# A minibinder on the sheet of a restriction endonuclease

A tryptophan on one of the target's strands was the most distinctive residue of this site, with side chains from the binder's first helix gathered around its broad ring. The target was a type II restriction endonuclease from Gammaproteobacteria, and the binder was a miniprotein of 63 residues. All structures and binding effects here were model predictions, and experiments might show something different.

Target sequence: MTDIQNLQVKLVSNPKGFNQIDKRWLKSYNELWDIPNNVYELLQYFTGEKKPKIDNPRDERRMFANEFSQDEQQLLLNFFNDNKTLIVNDILKGRGKLSAEWMLVILKLKNTETIKWALEPINKVLNHFGNGEVKITPRGSFKIGNITVQRKGGDNGRETANMLQFKINPAELIREN

Starting binder: MKTEEEKDKELLKLLRRLAEEIHKRYPDVRFKNVIIDGPKGKQDKRFAKALKKVIDEYNKENQ

Backbone model:
Amino acid sequence: MTDIQNLQVKLVSNPKGFNQIDKRWLKSYNELWDIPNNVYELLQYFTGEKKPKIDNPRDERRMFANEFSQDEQQLLLNFFNDNKTLIVNDILKGRGKLSAEWMLVILKLKNTETIKWALEPINKVLNHFGNGEVKITPRGSFKIGNITVQRKGGDNGRETANMLQFKINPAELIREN
Amino acid sequence: MKTEEEKDKELLKLLRRLAEEIHKRYPDVRFKNVIIDGPKGKQDKRFAKALKKVIDEYNKENQ
Repeated sequence: MTDIQNLQVKLVSNPKGFNQIDKRWLKSYNELWDIPNNVYELLQYFTGEKKPKIDNPRDERRMFANEFSQDEQQLLLNFFNDNKTLIVNDILKGRGKLSAEWMLVILKLKNTETIKWALEPINKVLNHFGNGEVKITPRGSFKIGNITVQRKGGDNGRETANMLQFKINPAELIREN
Repeated sequence: MKTEEEKDKELLKLLRRLAEEIHKRYPDVRFKNVIIDGPKGKQDKRFAKALKKVIDEYNKENQ
């Protein structure tokens, strides 16, 4: 019996490279995650929708996670911990008829004629990347297991730089054989 | 020294081999709504286009 299933493919040219897996406005995430107002406001500073509320910020456009007070950092960590499963499913699997059922990772190093690949059911992908500690990194981002949570940035300074962004290293799924 | 045509043929050959390996491992699975993400760039666009072609061909031939 033939199963016809949704496939996401991640192309990697560097085994240490990170791929964006999801990016949306905080408003869009809030519609799905029902983010508490105090957490939502902190995330607005993190993405740059609100300019920094501290003196001498590292970047005039946004606050890094380690620039919040300890109580504020704990609020953010608690939010990600309390909603980990919801968030990981939303950003890796998605919703509705287009939700992912498989992930194919293809690694092709430049100037080679060989490829490495891994094809996994989405539930194994969720377990690999989403299980693990929620923490703030030394550079001022968040991690949910092996998923990095960052301000989008870039875009020549357009407003879209203020989206929330999730990234993974897809090559982690490729086993040494 | 390789032409654009030769690069395309080599890429398709690699990807058809990949499709065969996937089929051997998962003979009862077909794919739809294929979404391909990768590093930005012209080379990435060529790879993604070729991969989609091979997956579409494979799904049709192995129904």

That tryptophan, the target's W117, belonged to a hydrophobic surface with W102, L104, I106 and L119. Beside it, the binder's short strands paired with the target's backbone from D3 to L11. Each candidate made one binder substitution in the baseline, the best design up to that point.

## Around the rim of the site

The first candidate was D28H, at a loop aspartate whose backbone hydrogen-bonded to the target's D3. Predicted binding remained comparable, and the baseline stood. Histidine made the same bond, as might be expected of a contact that needs no particular side chain.

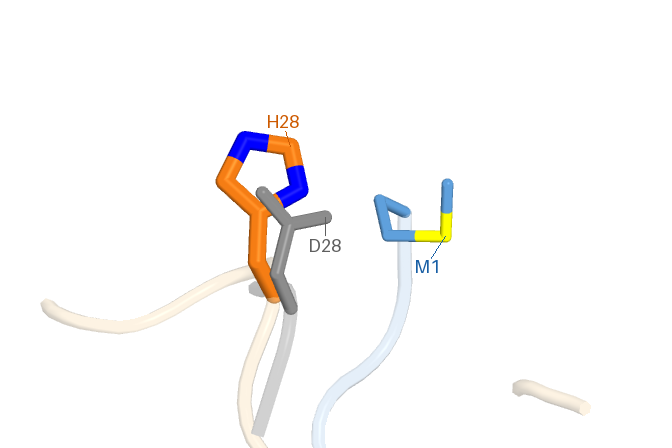
D28H beside the target's M1, with the old side chain gray, the new one orange and the target blue, as in all the close-ups. In every panel, a dashed line is a polar contact in that particular model; the description keeps to bonds found in a majority of the models.

V29Y replaced a first-strand valine resting against the target's W102. The modelled grip loosened, so valine stayed. Tyrosine reached both W102 and L119, but the binder's D28 and R30 lost their backbone bonds to the target's D3, and R30 left T2. The large, rigid ring probably fitted only by disturbing the adjoining strand pairing.

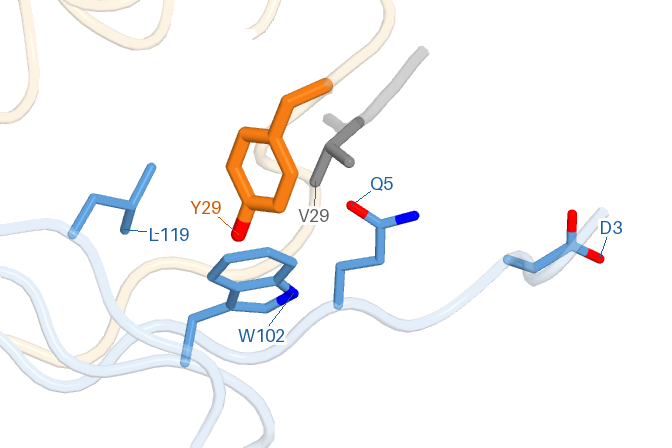
V29Y with the target's D3, Q5, W102 and L119.

G38N changed a loop glycine that only grazed the target's L11 and N19. It had a neutral influence on predicted binding and was not kept. Asparagine found no lasting partner, and small gains and losses elsewhere may have cancelled out.

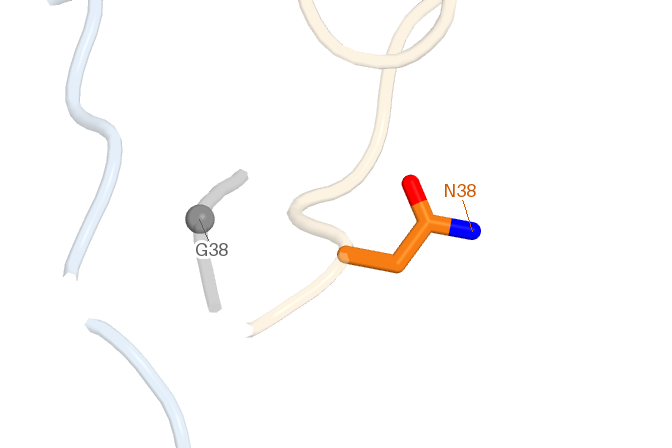
G38N with the old binder laid onto the new pose and no target residue near enough to be drawn.

K2E reversed the charge of a loop lysine that formed a salt bridge with the target's E113. Recognition was predicted to continue unaltered, leaving the baseline in place. Glutamate made no steady contact, which suggested that the bridge had contributed little, as is common for ion pairs near flexible chain ends.

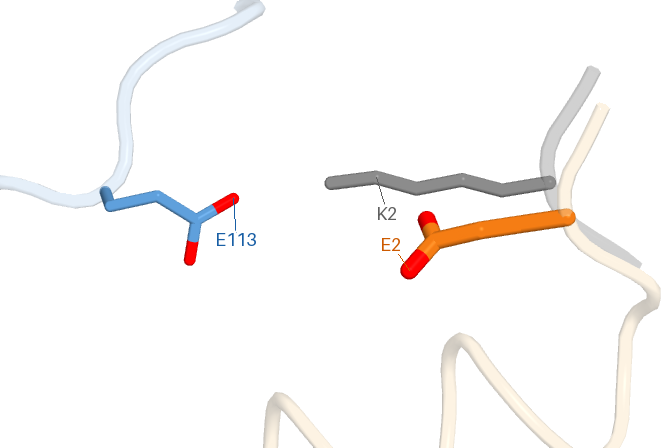
K2E with the target's E113.

F47N removed a second-helix ring that lay on the target's L11 and I106. Computed binding was similar afterwards, and the change was set aside. Asparagine merely brushed L11 and K108, so the ring's packing appeared dispensable.

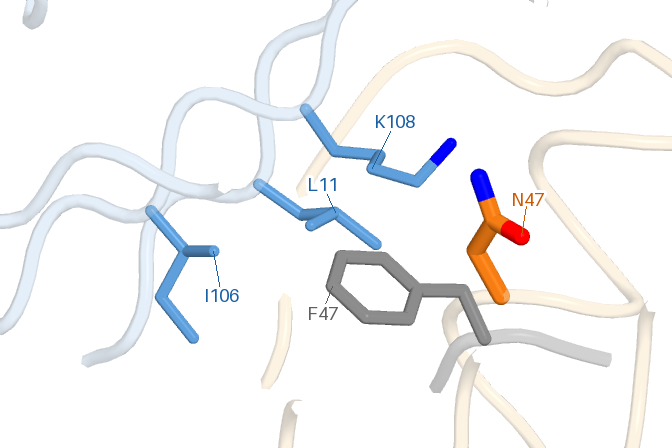
F47N with the target's L11, I106 and K108.

## The strands and their flanking loops

V34G took the side chain from a valine between the binder's strands, where it touched the target's L7. The predicted grip was greatly loosened, and the candidate was dropped. Glycine hardly reached L7, the binder's N33 lost its packing against the target's N6 and L98, and the binder's D28 lost its backbone bond. Less hydrophobic cover and a more flexible backbone probably both contributed.

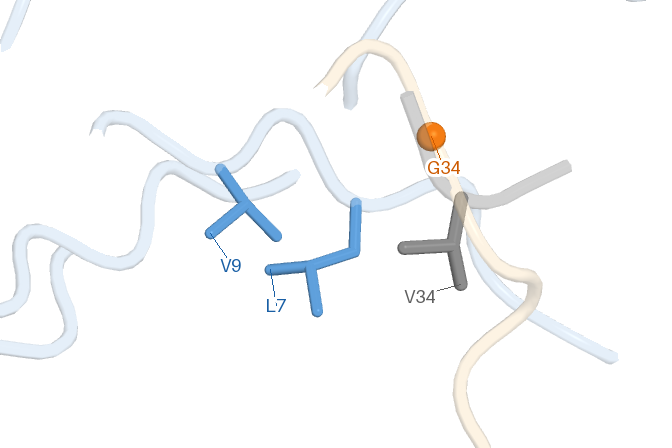
V34G with the target's L7 and V9.

Y26M altered the loop after the first helix, where tyrosine lay against the target's W102 and L119. Its influence on modelled binding was neutral, and tyrosine was retained. Methionine held only W102, and a few strand contacts faded, but a flexible hydrophobic chain seemed an adequate stand-in.

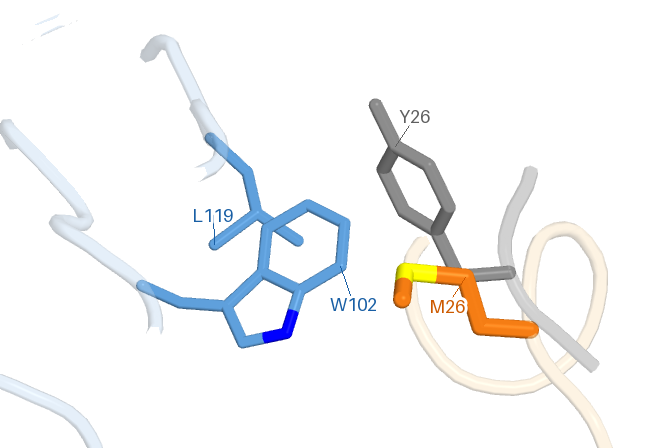
Y26M with the target's W102 and L119.

I36P replaced a second-strand isoleucine that covered the target's V9 and L11. Recognition was predicted to deteriorate sharply, so the baseline held. Proline scarcely met V9, the binder's V34 left the target's L7, and the backbone bonds to the target's D3 disappeared. Proline lacks an amide hydrogen and restricts the backbone, so it likely distorted the strand as well as removing packing.

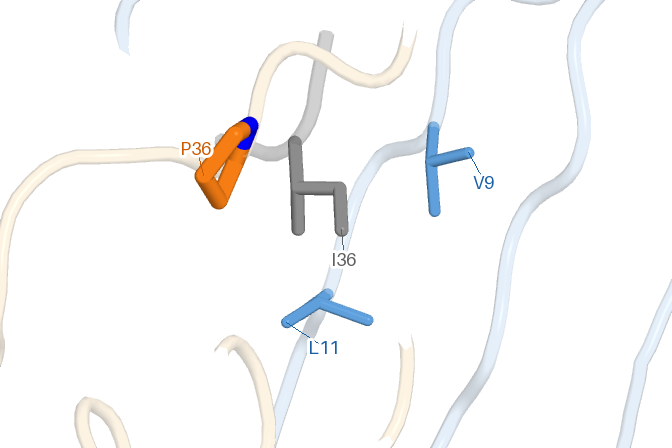
I36P with the target's V9 and L11.

F31E put a carboxylate in place of the first-strand phenylalanine nestled among the target's L7, W102 and L119. Predicted binding deteriorated severely, and the substitution was discarded. The complex could not be modelled with confidence, so no new contacts could be described. A plausible cause was the cost of burying a charge among nonpolar side chains.

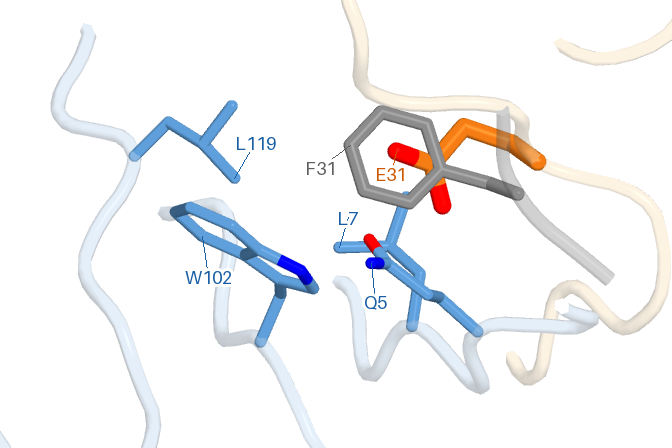
F31E with the target's Q5, L7, W102 and L119.

R30Q changed an arginine that leaned on the target's T2 and I4 and made backbone bonds with D3 and Q5. The computed grip stayed as it was, and so did the baseline. Glutamine gave up I4 but kept T2 and the backbone bonds, suggesting that pairing mattered more here than positive charge.

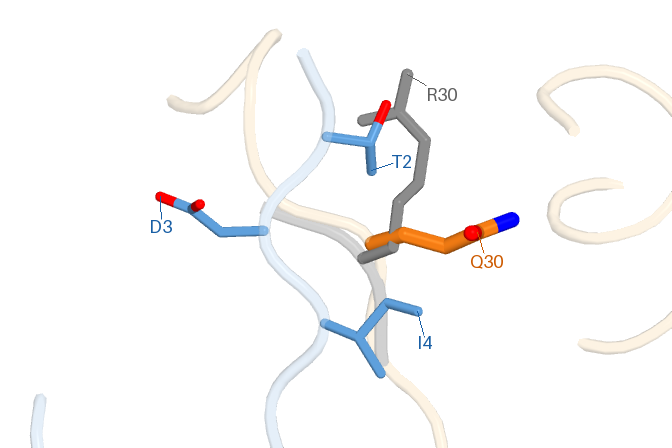
R30Q with the target's T2, D3 and I4.

K32Y replaced a first-strand lysine that lay along the target's I4, Q5 and N6, with backbone bonds to Q5 and L7. It disfavored binding in the prediction and was not adopted. Tyrosine kept only the I4 contact and the bond to Q5. Its stiff ring perhaps could not follow the target's strand as a slender chain could.

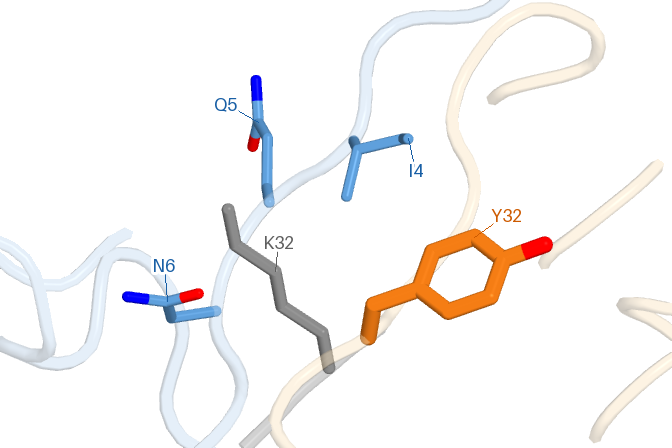
K32Y with the target's I4, Q5 and N6.

## The hydrophobic face and its borders

L18M changed a first-helix leucine seated on the target's I106 and W117. Recognition was predicted to improve, and this candidate became the baseline. Methionine kept both partners and added L104 and I115, while the binder's L14 settled against the target's T114. The longer, unbranched chain apparently spread into hydrophobic space that leucine had left unfilled.

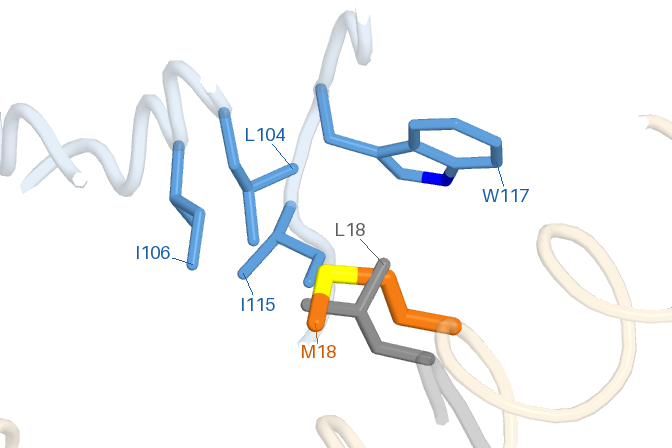
L18M with the target's L104, I106, I115 and W117.

F31I was made in that new baseline, where the phenylalanine touched the target's L7 and L119. Modelled binding deteriorated, and the ring stayed. Isoleucine contacted I4 and L7 but not L119. Although the binder's N33 gained a backbone bond, its M18 lost the target's L104 and its L14 lost T114. Hydrophobicity alone seemed insufficient, with the ring's reach probably helping to seat strand and helix together.

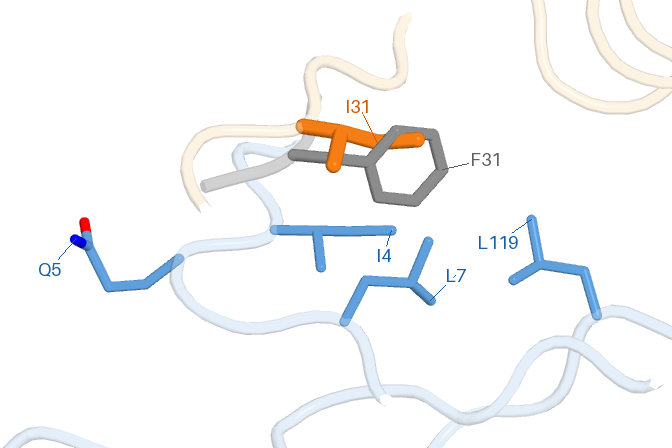
F31I with the target's I4, Q5, L7 and L119.

A48L enlarged a second-helix alanine at the fringe of the target's L11. The predicted grip was unchanged, and alanine remained. Leucine also only skimmed L11, so its extra bulk apparently found nothing to fill.

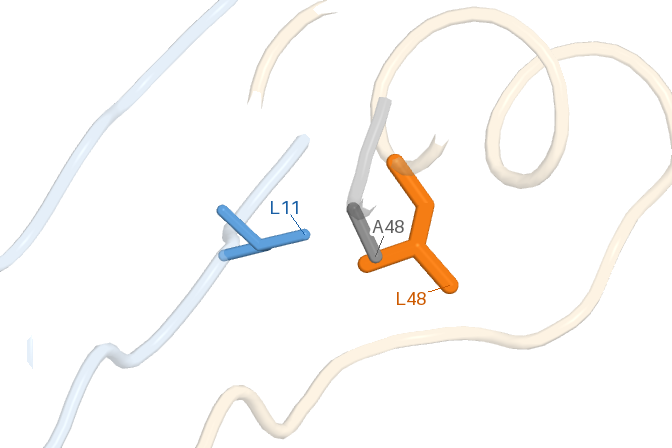
A48L with the target's L11.

I35T changed a second-strand isoleucine that touched the target's Q8 and made backbone bonds with L7 and V9. Its effect on computed binding was neutral, and it was not carried forward. Threonine lost Q8 but preserved the bonds. Both residues branch at the beta carbon, which suits strands and may explain the tolerance.

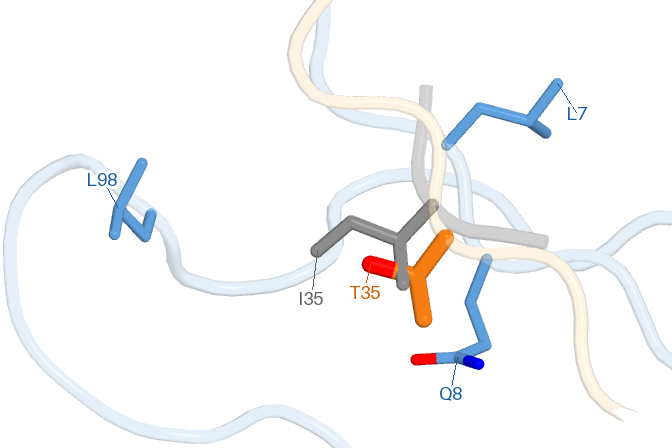
I35T with the target's L7, Q8 and L98.

F47Y added a hydroxyl to the second-helix ring, which in this baseline met the target's L11, I106 and K108. Recognition was expected to continue unaltered, so the baseline was kept. Tyrosine had the same partners. Together with F47N, this suggested an undemanding position.

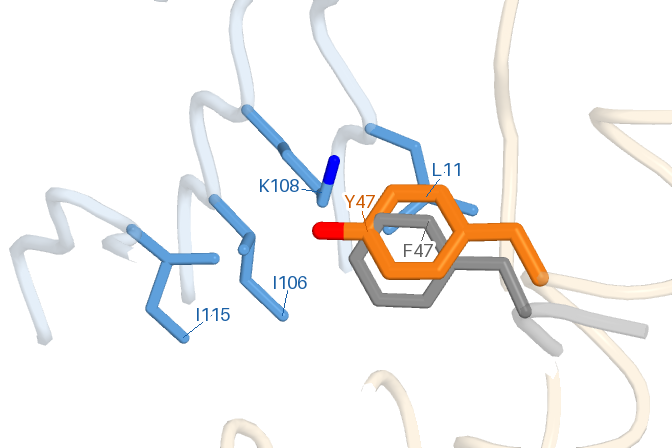
F47Y with the target's L11, I106, K108 and I115.

K32R exchanged the lysine along the target's I4, Q5 and N6 for another basic residue. Predicted binding remained comparable, and lysine stayed. Arginine lost the packing against Q5 but hydrogen-bonded to N6 and, unlike tyrosine, preserved the backbone bonds to both Q5 and L7. This supported the idea that a long, flexible chain suited the pairing.

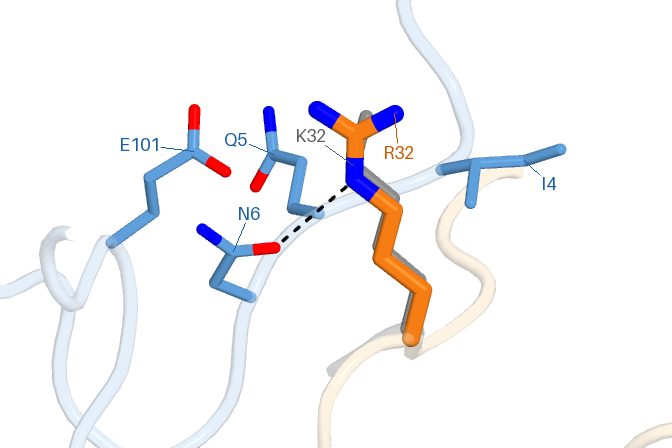
K32R with the target's I4, Q5, N6 and E101.

I22R introduced a charge where a first-helix isoleucine pressed on the target's W117 and L119. The modelled grip loosened drastically, and the candidate was abandoned. Arginine still touched both, but along the helix the binder's L14, M18 and E21 lost the target's T114, L104 and W117, respectively. Accommodating the long, charged group probably shifted the helix on the sheet.

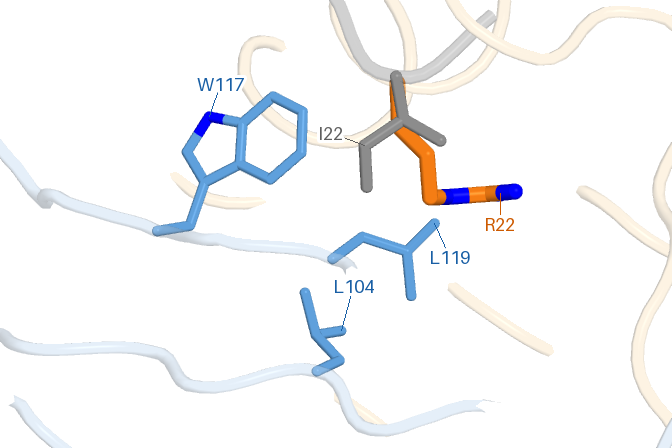
I22R with the target's L104, W117 and L119.

V29L lengthened the first-strand valine that rested on the target's W102. It favored binding in the prediction and entered the baseline. Leucine kept W102 and added Q5, without the loss of backbone bonds seen with tyrosine. The space seemed to have room for a modest aliphatic extension, though not for a large ring.

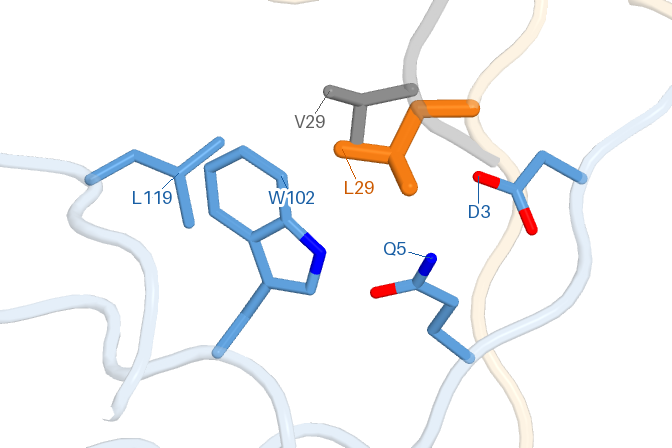
V29L with the target's D3, Q5, W102 and L119.

## The interface as a whole

The best design combined L18M and V29L. Its interface was modelled with confidence, and it was predicted to bind far better than the starting design.

Final binder: MKTEEEKDKELLKLLRRMAEEIHKRYPDLRFKNVIIDGPKGKQDKRFAKALKKVIDEYNKENQ

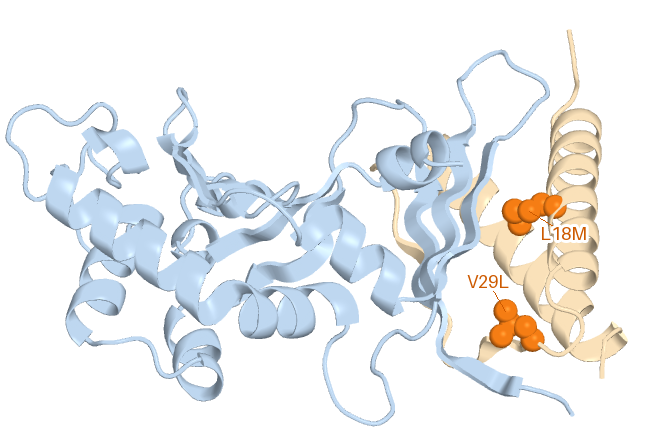
The final complex, with the target pale blue, the binder pale orange and the side chains that differ from the start as orange spheres.

The predictions favored a binder that paired with the target's backbone from D3 to L11 while covering the adjacent hydrophobic face. On the binder's first helix, they preferred methionine at 18 to span the target's L104, I106, I115 and W117, and nonpolar isoleucine at 22 against W117 and L119. Along the binder's strands, they favored leucine at 29 beside the target's W102, phenylalanine at 31 between L7 and L119, valine at 34 on L7, and isoleucine at 36 over V9 and L11. Binder position 32 was best served by a flexible lysine or arginine.

Binder positions 2, 26, 28, 30, 35, 38, 47 and 48 tolerated the substitutions tried, with no predicted gain. The changes to avoid, according to the models, were charge at 22 or 31, a smaller side chain at 31, tyrosine at 29 or 32, glycine at 34 and proline at 36. Added hydrophobic contact was favored when it left the strand pairing and the seating of the helix intact.